Engineer: Which surface of the target does the binder cover?

Analyst: A largely helical patch, with a neighbouring strand and some loops, on a response regulator from Telluribacter. All structures and outcomes here are computed predictions, not measurements.

Engineer: The target sequence is MIKNCLLIDDDIEDNFLFASALQEVAPSMVLDIEDSSVRALKRLQQDHQYCPELIFLDLNMPVLDGKECLVELRKIERFKKVPIIIYSTSSYKKDIVETEQLGSSGYIIKPSGYKEIVAKLREALYSFSGTDTKNTMDAGSI

The starting binder is MEELEILFAELAKDREARQYFYREEGGEAPIIFKLIKGEDLSEEEEEKLKKAFKKALRKIKKLRKEREKKQ

Structure prediction before any mutation:
């Protein structure tokens, strides 16, 4: 069972919403949020004892964007098999296809409503918490 | 309502307090949604969220004080 996850997203309001929705879906999940992709990557590269079991990753971030961050994360041996789910406002098919090719495990288009955020997080946790890490989420979910 | 917005702004500026809040105090999900979207809160909803924000800010101030004593 996955016991901890990490969200990398520089949008403070989205981070509060994500945390609130995750608390409803999985109240025992330990959530860390890094609001700087540069800081997140540095921590993951330097702190070998920090092992998030599931990562949600925004695409549009300053300095180091989400696709660049995804590439760097997959270079880290202990994260080669960790599920990384894109969590982005982008609905462009190019972004969905490109992030999958770069090694993402799923793609969630950020919903505009609270209940939809809860539903997407519940679906994501079901896909990766109770099954083998090699499963992928349905690509057509919004 | 004015106090709640001040507390939220304080949390938004304090990364450590936000980290504590995300892990420990995030259980008021529908109320936080209302605040962010600008919807009206009942008096009960407002007090619950104020309490949660104050708890996170107070906890971090206490932890910072303890770290200073250990240095």
């Amino acid at each position: 069972m996955i016991k901890n996850c990490l969200l990398i997203d520089d949008d403070i309001e989205d981070n509060f919403l994500f945390a609130s929705a995750l608390q409803e879906v999985a109240p025992s999940m330990v959530l860390d949020i890094e609001d700087s992709s540069v800081r997140a990557l540095k921590r993951l590269q330097q702190d070998h004892q920090y092992c998030p079991e599931l990562i949600f990753l925004d695409l549009n971030m300053p300095v180091l964007d989400g696709k660049e961050c995804l590439v760097e994360l997959r270079k880290i041996e202990r994260f080669k098999k960790v599920p990384i789910i894109i969590y982005s406002t982008s609905s462009y098919k190019k972004d969905i296809v490109e992030t999958e090719q770069l090694g993402s495990s799923g793609y969630i288009i950020k919903p505009s409503g609270y209940k939809e955020i809860v539903a997407k997080l519940r679906e994501a946790l079901y896909s990766f918490s109770g099954t083998d890490t090699k499963n992928t989420m349905d690509a057509g979910s919004i | 309502m004015e106090e709640l917005e001040i507390l939220f702004a304080e949390l938004a500026k304090d990364r450590e307090a936000r980290q504590y809040f995300y892990r420990e105090e995030g259980g008021e999900a529908p109320i936080i949604f209302k605040l962010i979207k600008g919807e009206d809160l009942s008096e009960e909803e407002e007090e619950k969220l104020k309490k949660a924000f104050k708890k996170a800010l107070r906890k971090i101030k206490k932890l910072r004080k303890e770290r200073e004593k250990k240095q």

Each round changes the best design so far, which we call the reference. What does the substitution F21Y do in the binder's second helix?

Analyst: The starting binder has no reliable placement on the target, so F21 has no contacts to describe. The change is predicted to stabilize the complex and becomes the reference. Y21 rests against target F16, a pairing that suits two aromatic rings, though that contact does not explain what the hydroxyl adds.

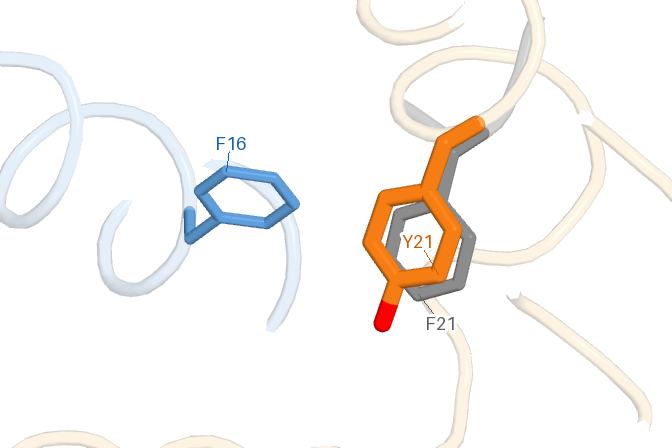
F21Y beside target F16, with the old side chain gray, the new one orange and target residues blue. Each close-up shows one of several predicted models, with close polar atoms joined by dashes; the discussion ignores those that don't recur across predictions.

Engineer: What about Q19K, in the same helix?

Analyst: Binder Q19 hydrogen-bonds to the backbone of target I33. Lysine brings a large predicted loss, leaving no dependable pose. Glutamine's neutral amide probably fits the edge of that strand in a way a longer, charged side chain cannot.

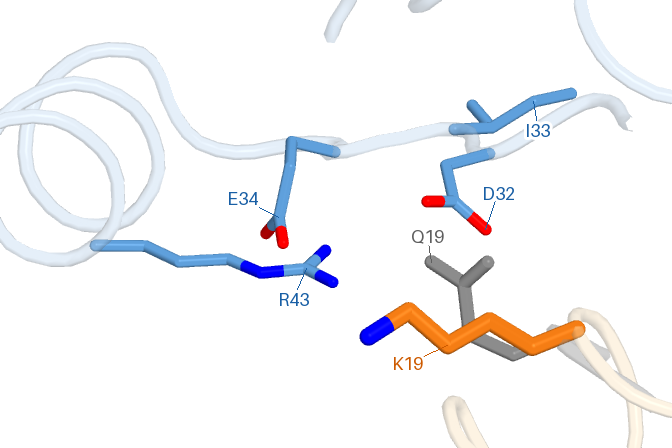
Q19K overlaid on the earlier pose, near target D32, I33 and E34.

Engineer: And I32Q, in the binder's third helix?

Analyst: Binder I32 lies against target F16. Glutamine is predicted to destabilize the complex severely, and the binder's position becomes uncertain. A polar amide is likely a poor replacement for branched hydrocarbon beside that ring.

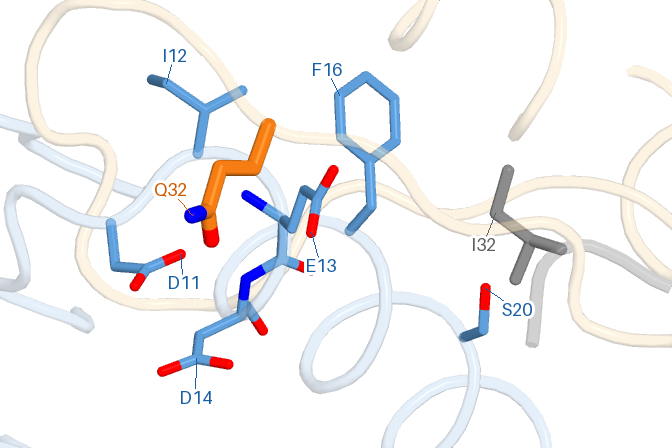
I32Q overlaid on the earlier pose, near target E13, F16 and S20.

Engineer: How does P30E fare in that helix?

Analyst: Binder P30 only grazes target Y114. Glutamate gives a large predicted gain and is carried forward. E30 both packs against Y114 and hydrogen-bonds to it. Elsewhere, the backbone of binder G27 gains a hydrogen bond to target S20, and binder I32 reaches target L17 and S20, while binder A29 leaves Y114. The benefit may come from both the new bond and this reseating.

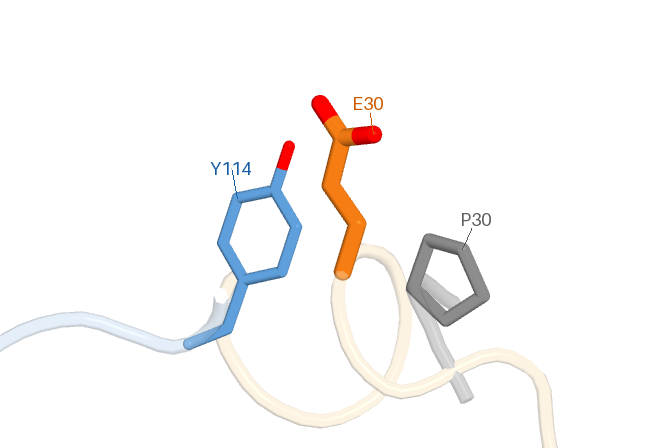
P30E beside target Y114.

Engineer: Back in the second helix, what does R18V do?

Analyst: Binder R18 lies along target I12 and F16 and forms a salt bridge with target D35. The predicted loss is large, with no settled pose. Arginine offers a long hydrocarbon stem and a charged tip, and valine presumably lacks both the reach and the charge.

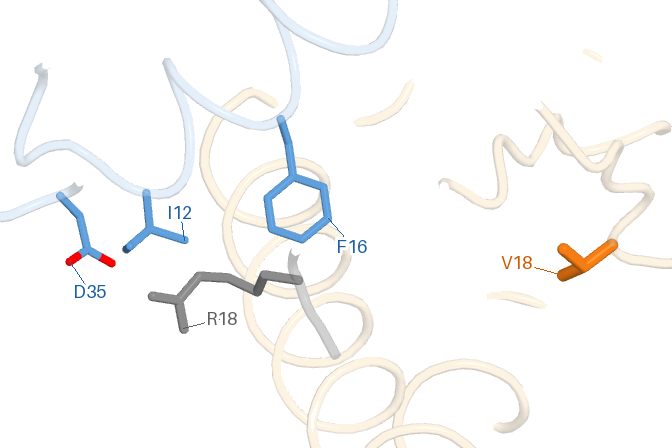
R18V overlaid on the earlier pose, with target I12, F16 and D35.

Engineer: What happens with Y22N?

Analyst: Binder Y22 nestles among target N15, F16, A19 and I33, linking helix and strand. Asparagine is predicted to destabilize the complex greatly, and no convincing arrangement remains. It is probably too small and polar to fill the ring's space.

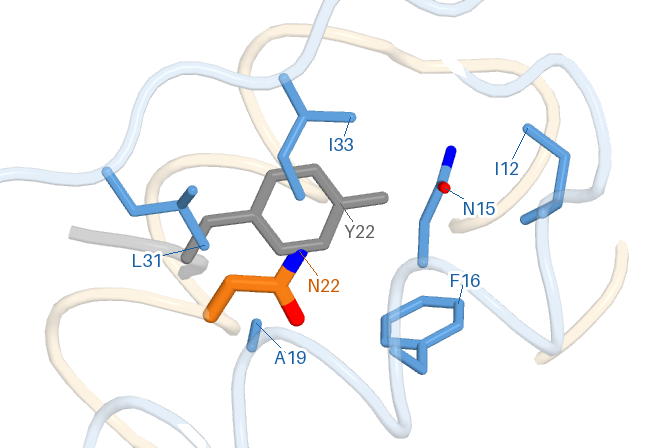
Y22N among target N15, F16, A19 and I33.

Engineer: Suppose Y21F restores the original residue, now with E30 present.

Analyst: Binder Y21 sits against target F16. The reversal is a predicted loss, so tyrosine stays. Phenylalanine still meets F16, and binder R23 gains a hydrogen bond to the backbone of target L31. Tyrosine is thus favored in both backgrounds, for a reason these contacts do not reveal.

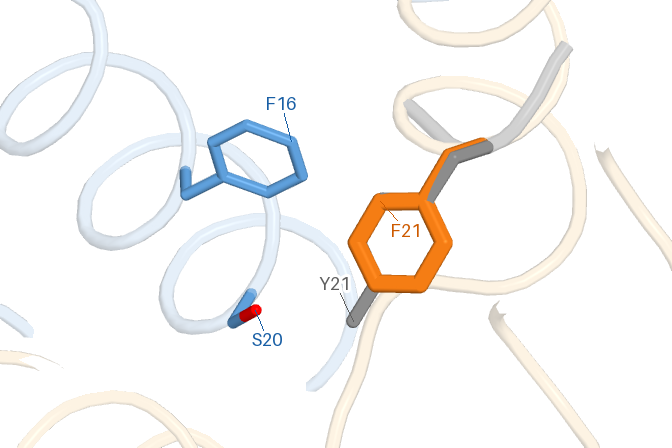
Y21F near target F16 and S20.

Engineer: What about I32H?

Analyst: Binder I32 now touches target F16, L17 and S20. Histidine causes a large predicted loss, and the binder cannot be placed reliably. Its flat, polar ring seems ill matched to this mostly hydrophobic spot.

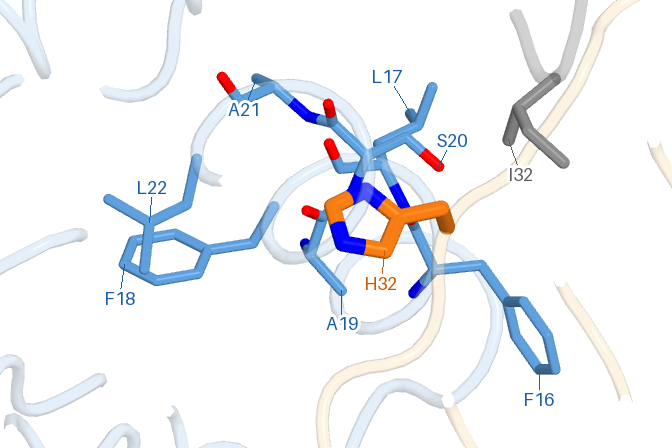
I32H overlaid on the earlier pose, near target F16, L17 and S20.

Engineer: And Y22K?

Analyst: This replaces the binder ring lying among target N15, F16, A19 and I33. It is predicted to destabilize the complex sharply, leaving no trustworthy pose. Lysine has length but, like asparagine, lacks a broad face, which suggests that the ring's packing matters.

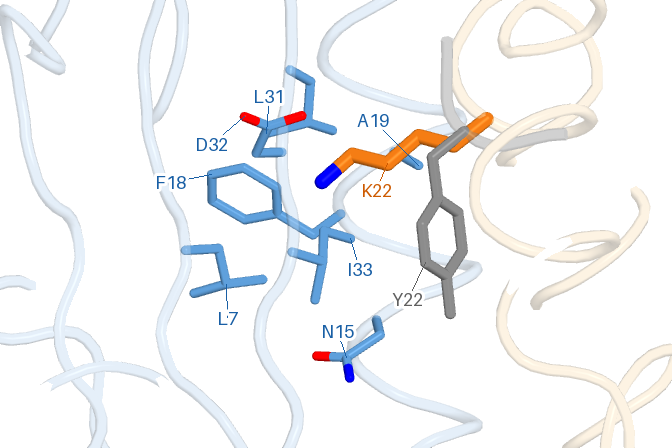
Y22K overlaid on the earlier pose, near target N15, A19 and I33.

Engineer: How does the charge reversal R15D turn out?

Analyst: Binder R15, in the second helix, packs against target R39 despite their shared positive charge. Aspartate produces a large predicted loss. It no longer packs on R39 and sits near the negative target D35. The swap apparently gives up useful packing and merely trades one repulsion for another.

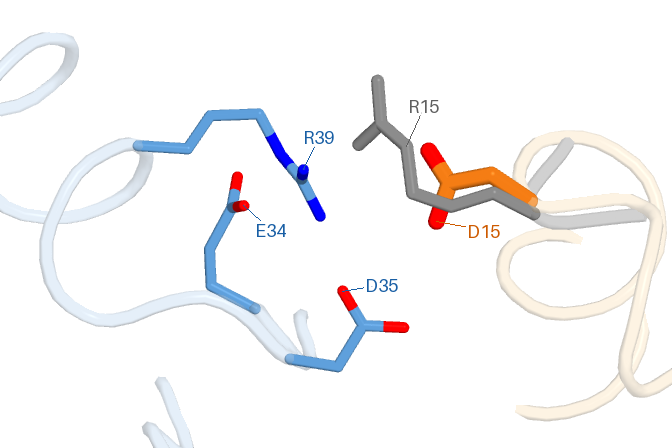
R15D near target E34, D35 and R39.

Engineer: What does R23N do, further along that helix?

Analyst: Binder R23 forms a salt bridge with target D32. Asparagine is predicted to destabilize the complex. N23 packs against target L31 and hydrogen-bonds to its backbone, and binder Q19 also gains a bond to that backbone. These additions seem not to repay the lost charge pair.

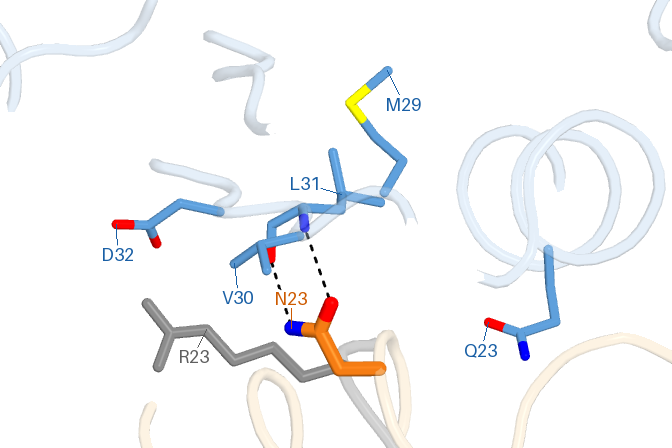
R23N near target L31 and D32.

Engineer: What about R18W?

Analyst: Binder R18 covers target I12 and F16 while pairing with D35. Tryptophan means a large predicted loss and an unresolved pose. With both a small and a bulky hydrophobic replacement faring badly, the position likely needs arginine's charge, its flexible reach, or both.

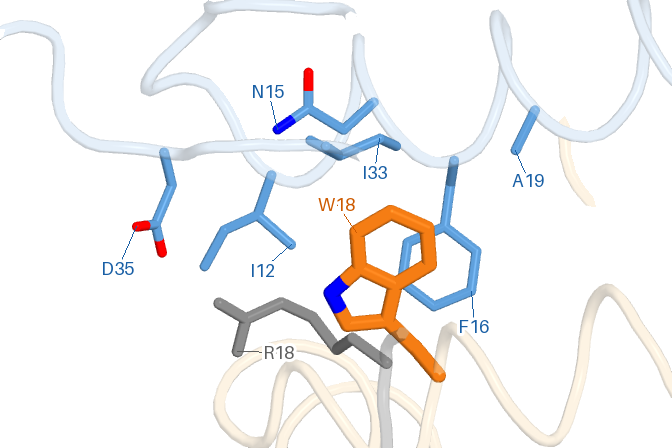
R18W near target I12, F16 and D35.

Engineer: And Y21V?

Analyst: Binder Y21 leans on target F16. Valine is predicted to destabilize the complex heavily, with no clear docking position. Phenylalanine keeps that contact at a smaller cost, so an aromatic ring here probably helps seat the binder.

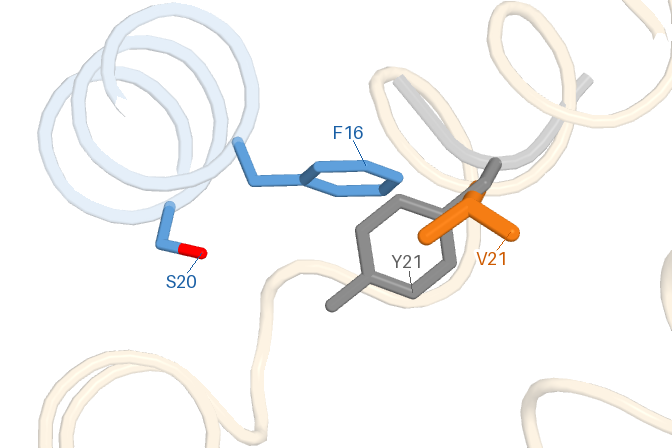
Y21V near target F16 and S20.

Engineer: How does G26A fare, in the loop between the binder's second and third helices?

Analyst: Binder G26 just brushes target Q23. Alanine yields a predicted gain and joins the reference. A26 packs against target A19. Its methyl group plausibly fills a small gap, and it may also make the loop less flexible.

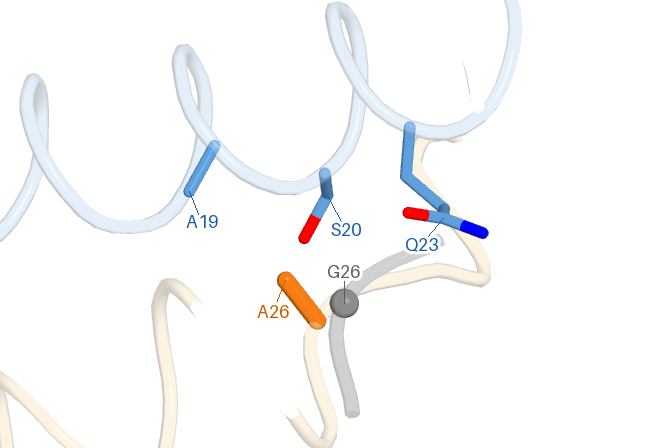
G26A near target A19, S20 and Q23.

Engineer: What does A26F do at the same spot?

Analyst: Binder A26 rests on target A19. Phenylalanine brings a large predicted loss. Its ring only skims target A19 and Q23, binder G27 loses its hydrogen bond to target S20, and binder F33 leaves target S112. There appears to be room for a methyl group, whereas a ring displaces the loop.

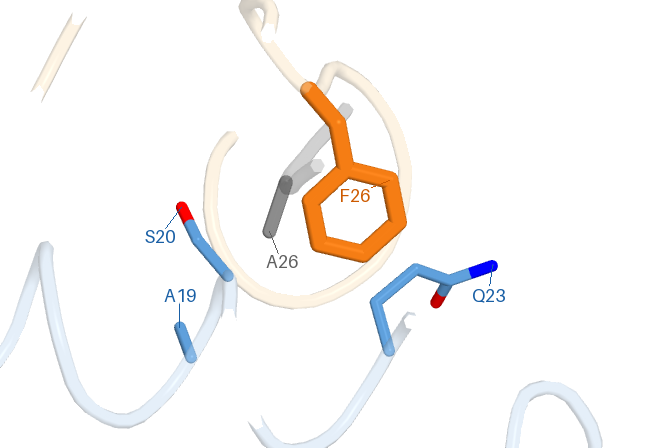
A26F near target A19, S20 and Q23.

Engineer: What about K50I, in the binder's fourth helix?

Analyst: Binder K50 has no lasting contact with the target. The prediction is essentially unchanged, and the reference keeps lysine. Isoleucine makes no steady contact either, as expected for a position away from the interface.

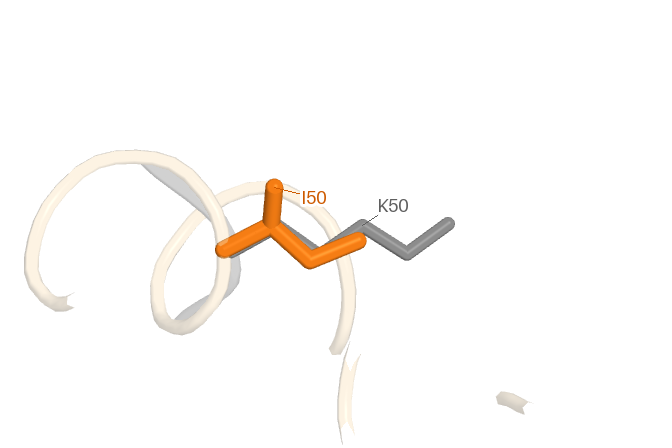
K50I, with no target residue close enough to draw.

Engineer: What happens with I32S?

Analyst: Binder I32 spans target F16, L17 and S20. Serine is predicted to destabilize the complex greatly, leaving the binder's placement in doubt. Being small and polar, it probably leaves that hydrophobic surface uncovered.

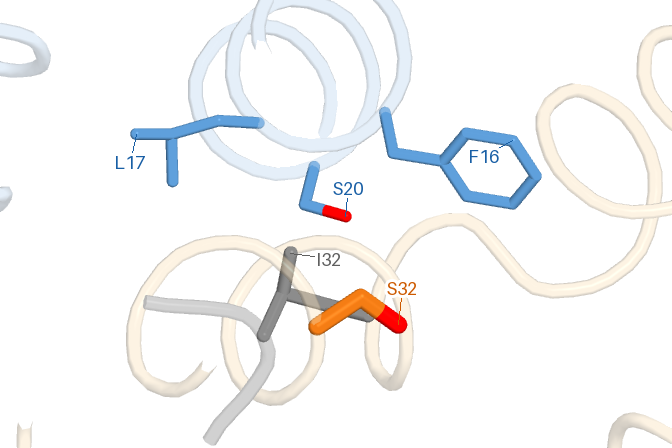
I32S overlaid on the earlier pose, with target F16, L17 and S20.

Engineer: And I32R?

Analyst: Again the binder's isoleucine starts against target F16, L17 and S20. Arginine gives a large predicted loss. It keeps only F16, while binder F8, L11 and R18 all lose that ring. Binder F8 shifts to target I12, binder R15 forms a salt bridge with target E34, and binder R18 nears the like-charged target R39. As with glutamine, histidine and serine, a polar side chain seems unable to stand in for isoleucine's packing.

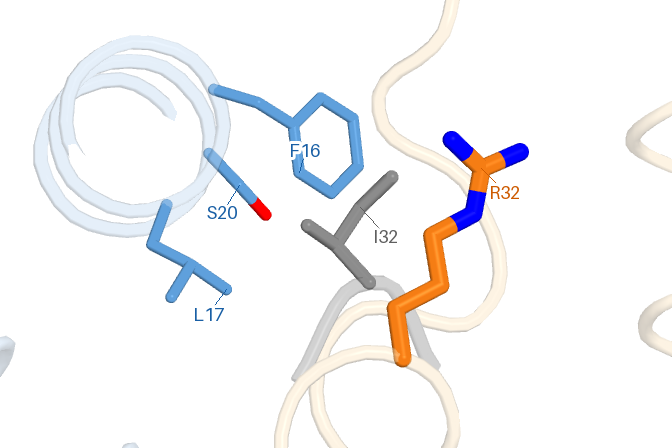
I32R near target F16, L17 and S20.

Engineer: Which design comes out best overall?

Analyst: The one carrying F21Y/G26A/P30E. It shows a large predicted gain over the start, with a confidently modelled interface.

Its sequence is MEELEILFAELAKDREARQYYYREEAGEAEIIFKLIKGEDLSEEEEEKLKKAFKKALRKIKKLRKEREKKQ

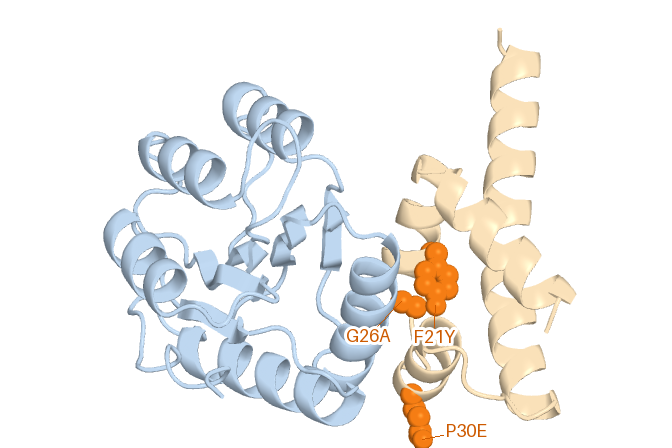
The whole final complex, with the target pale blue, the binder pale orange and side chains that differ from the start as orange spheres.

Engineer: So what does this target want from a binder?

Analyst: The predictions favor close packing around target F16, supplied by binder F8, L11, R18, Y21, Y22 and I32. They prefer aromatic rings at binder positions 21 and 22, with tyrosine ahead of phenylalanine at 21, and hydrophobic isoleucine at 32. Binder F33 and I36 extend the cover over target L17, although they, like F8 and L11, are never varied.

Around that core, the predictions favor specific polar partners: binder R18 for target D35, binder R23 for target D32, binder Q19 for the backbone of target I33, and binder E30 for target Y114. Binder position 26 does best with a small alanine against target A19, leaving the neighbouring glycine's backbone bonded to target S20.

They disfavor polar residues at binder position 32, losing the rings at 21 or 22, bulk at 26, lysine at 19, and giving up the salt bridges at 18 or 23. They also warn against judging a charge by one neighbour: binder R15 is preferred to aspartate even beside target R39, probably because it packs there and the acidic target D35 lies close by.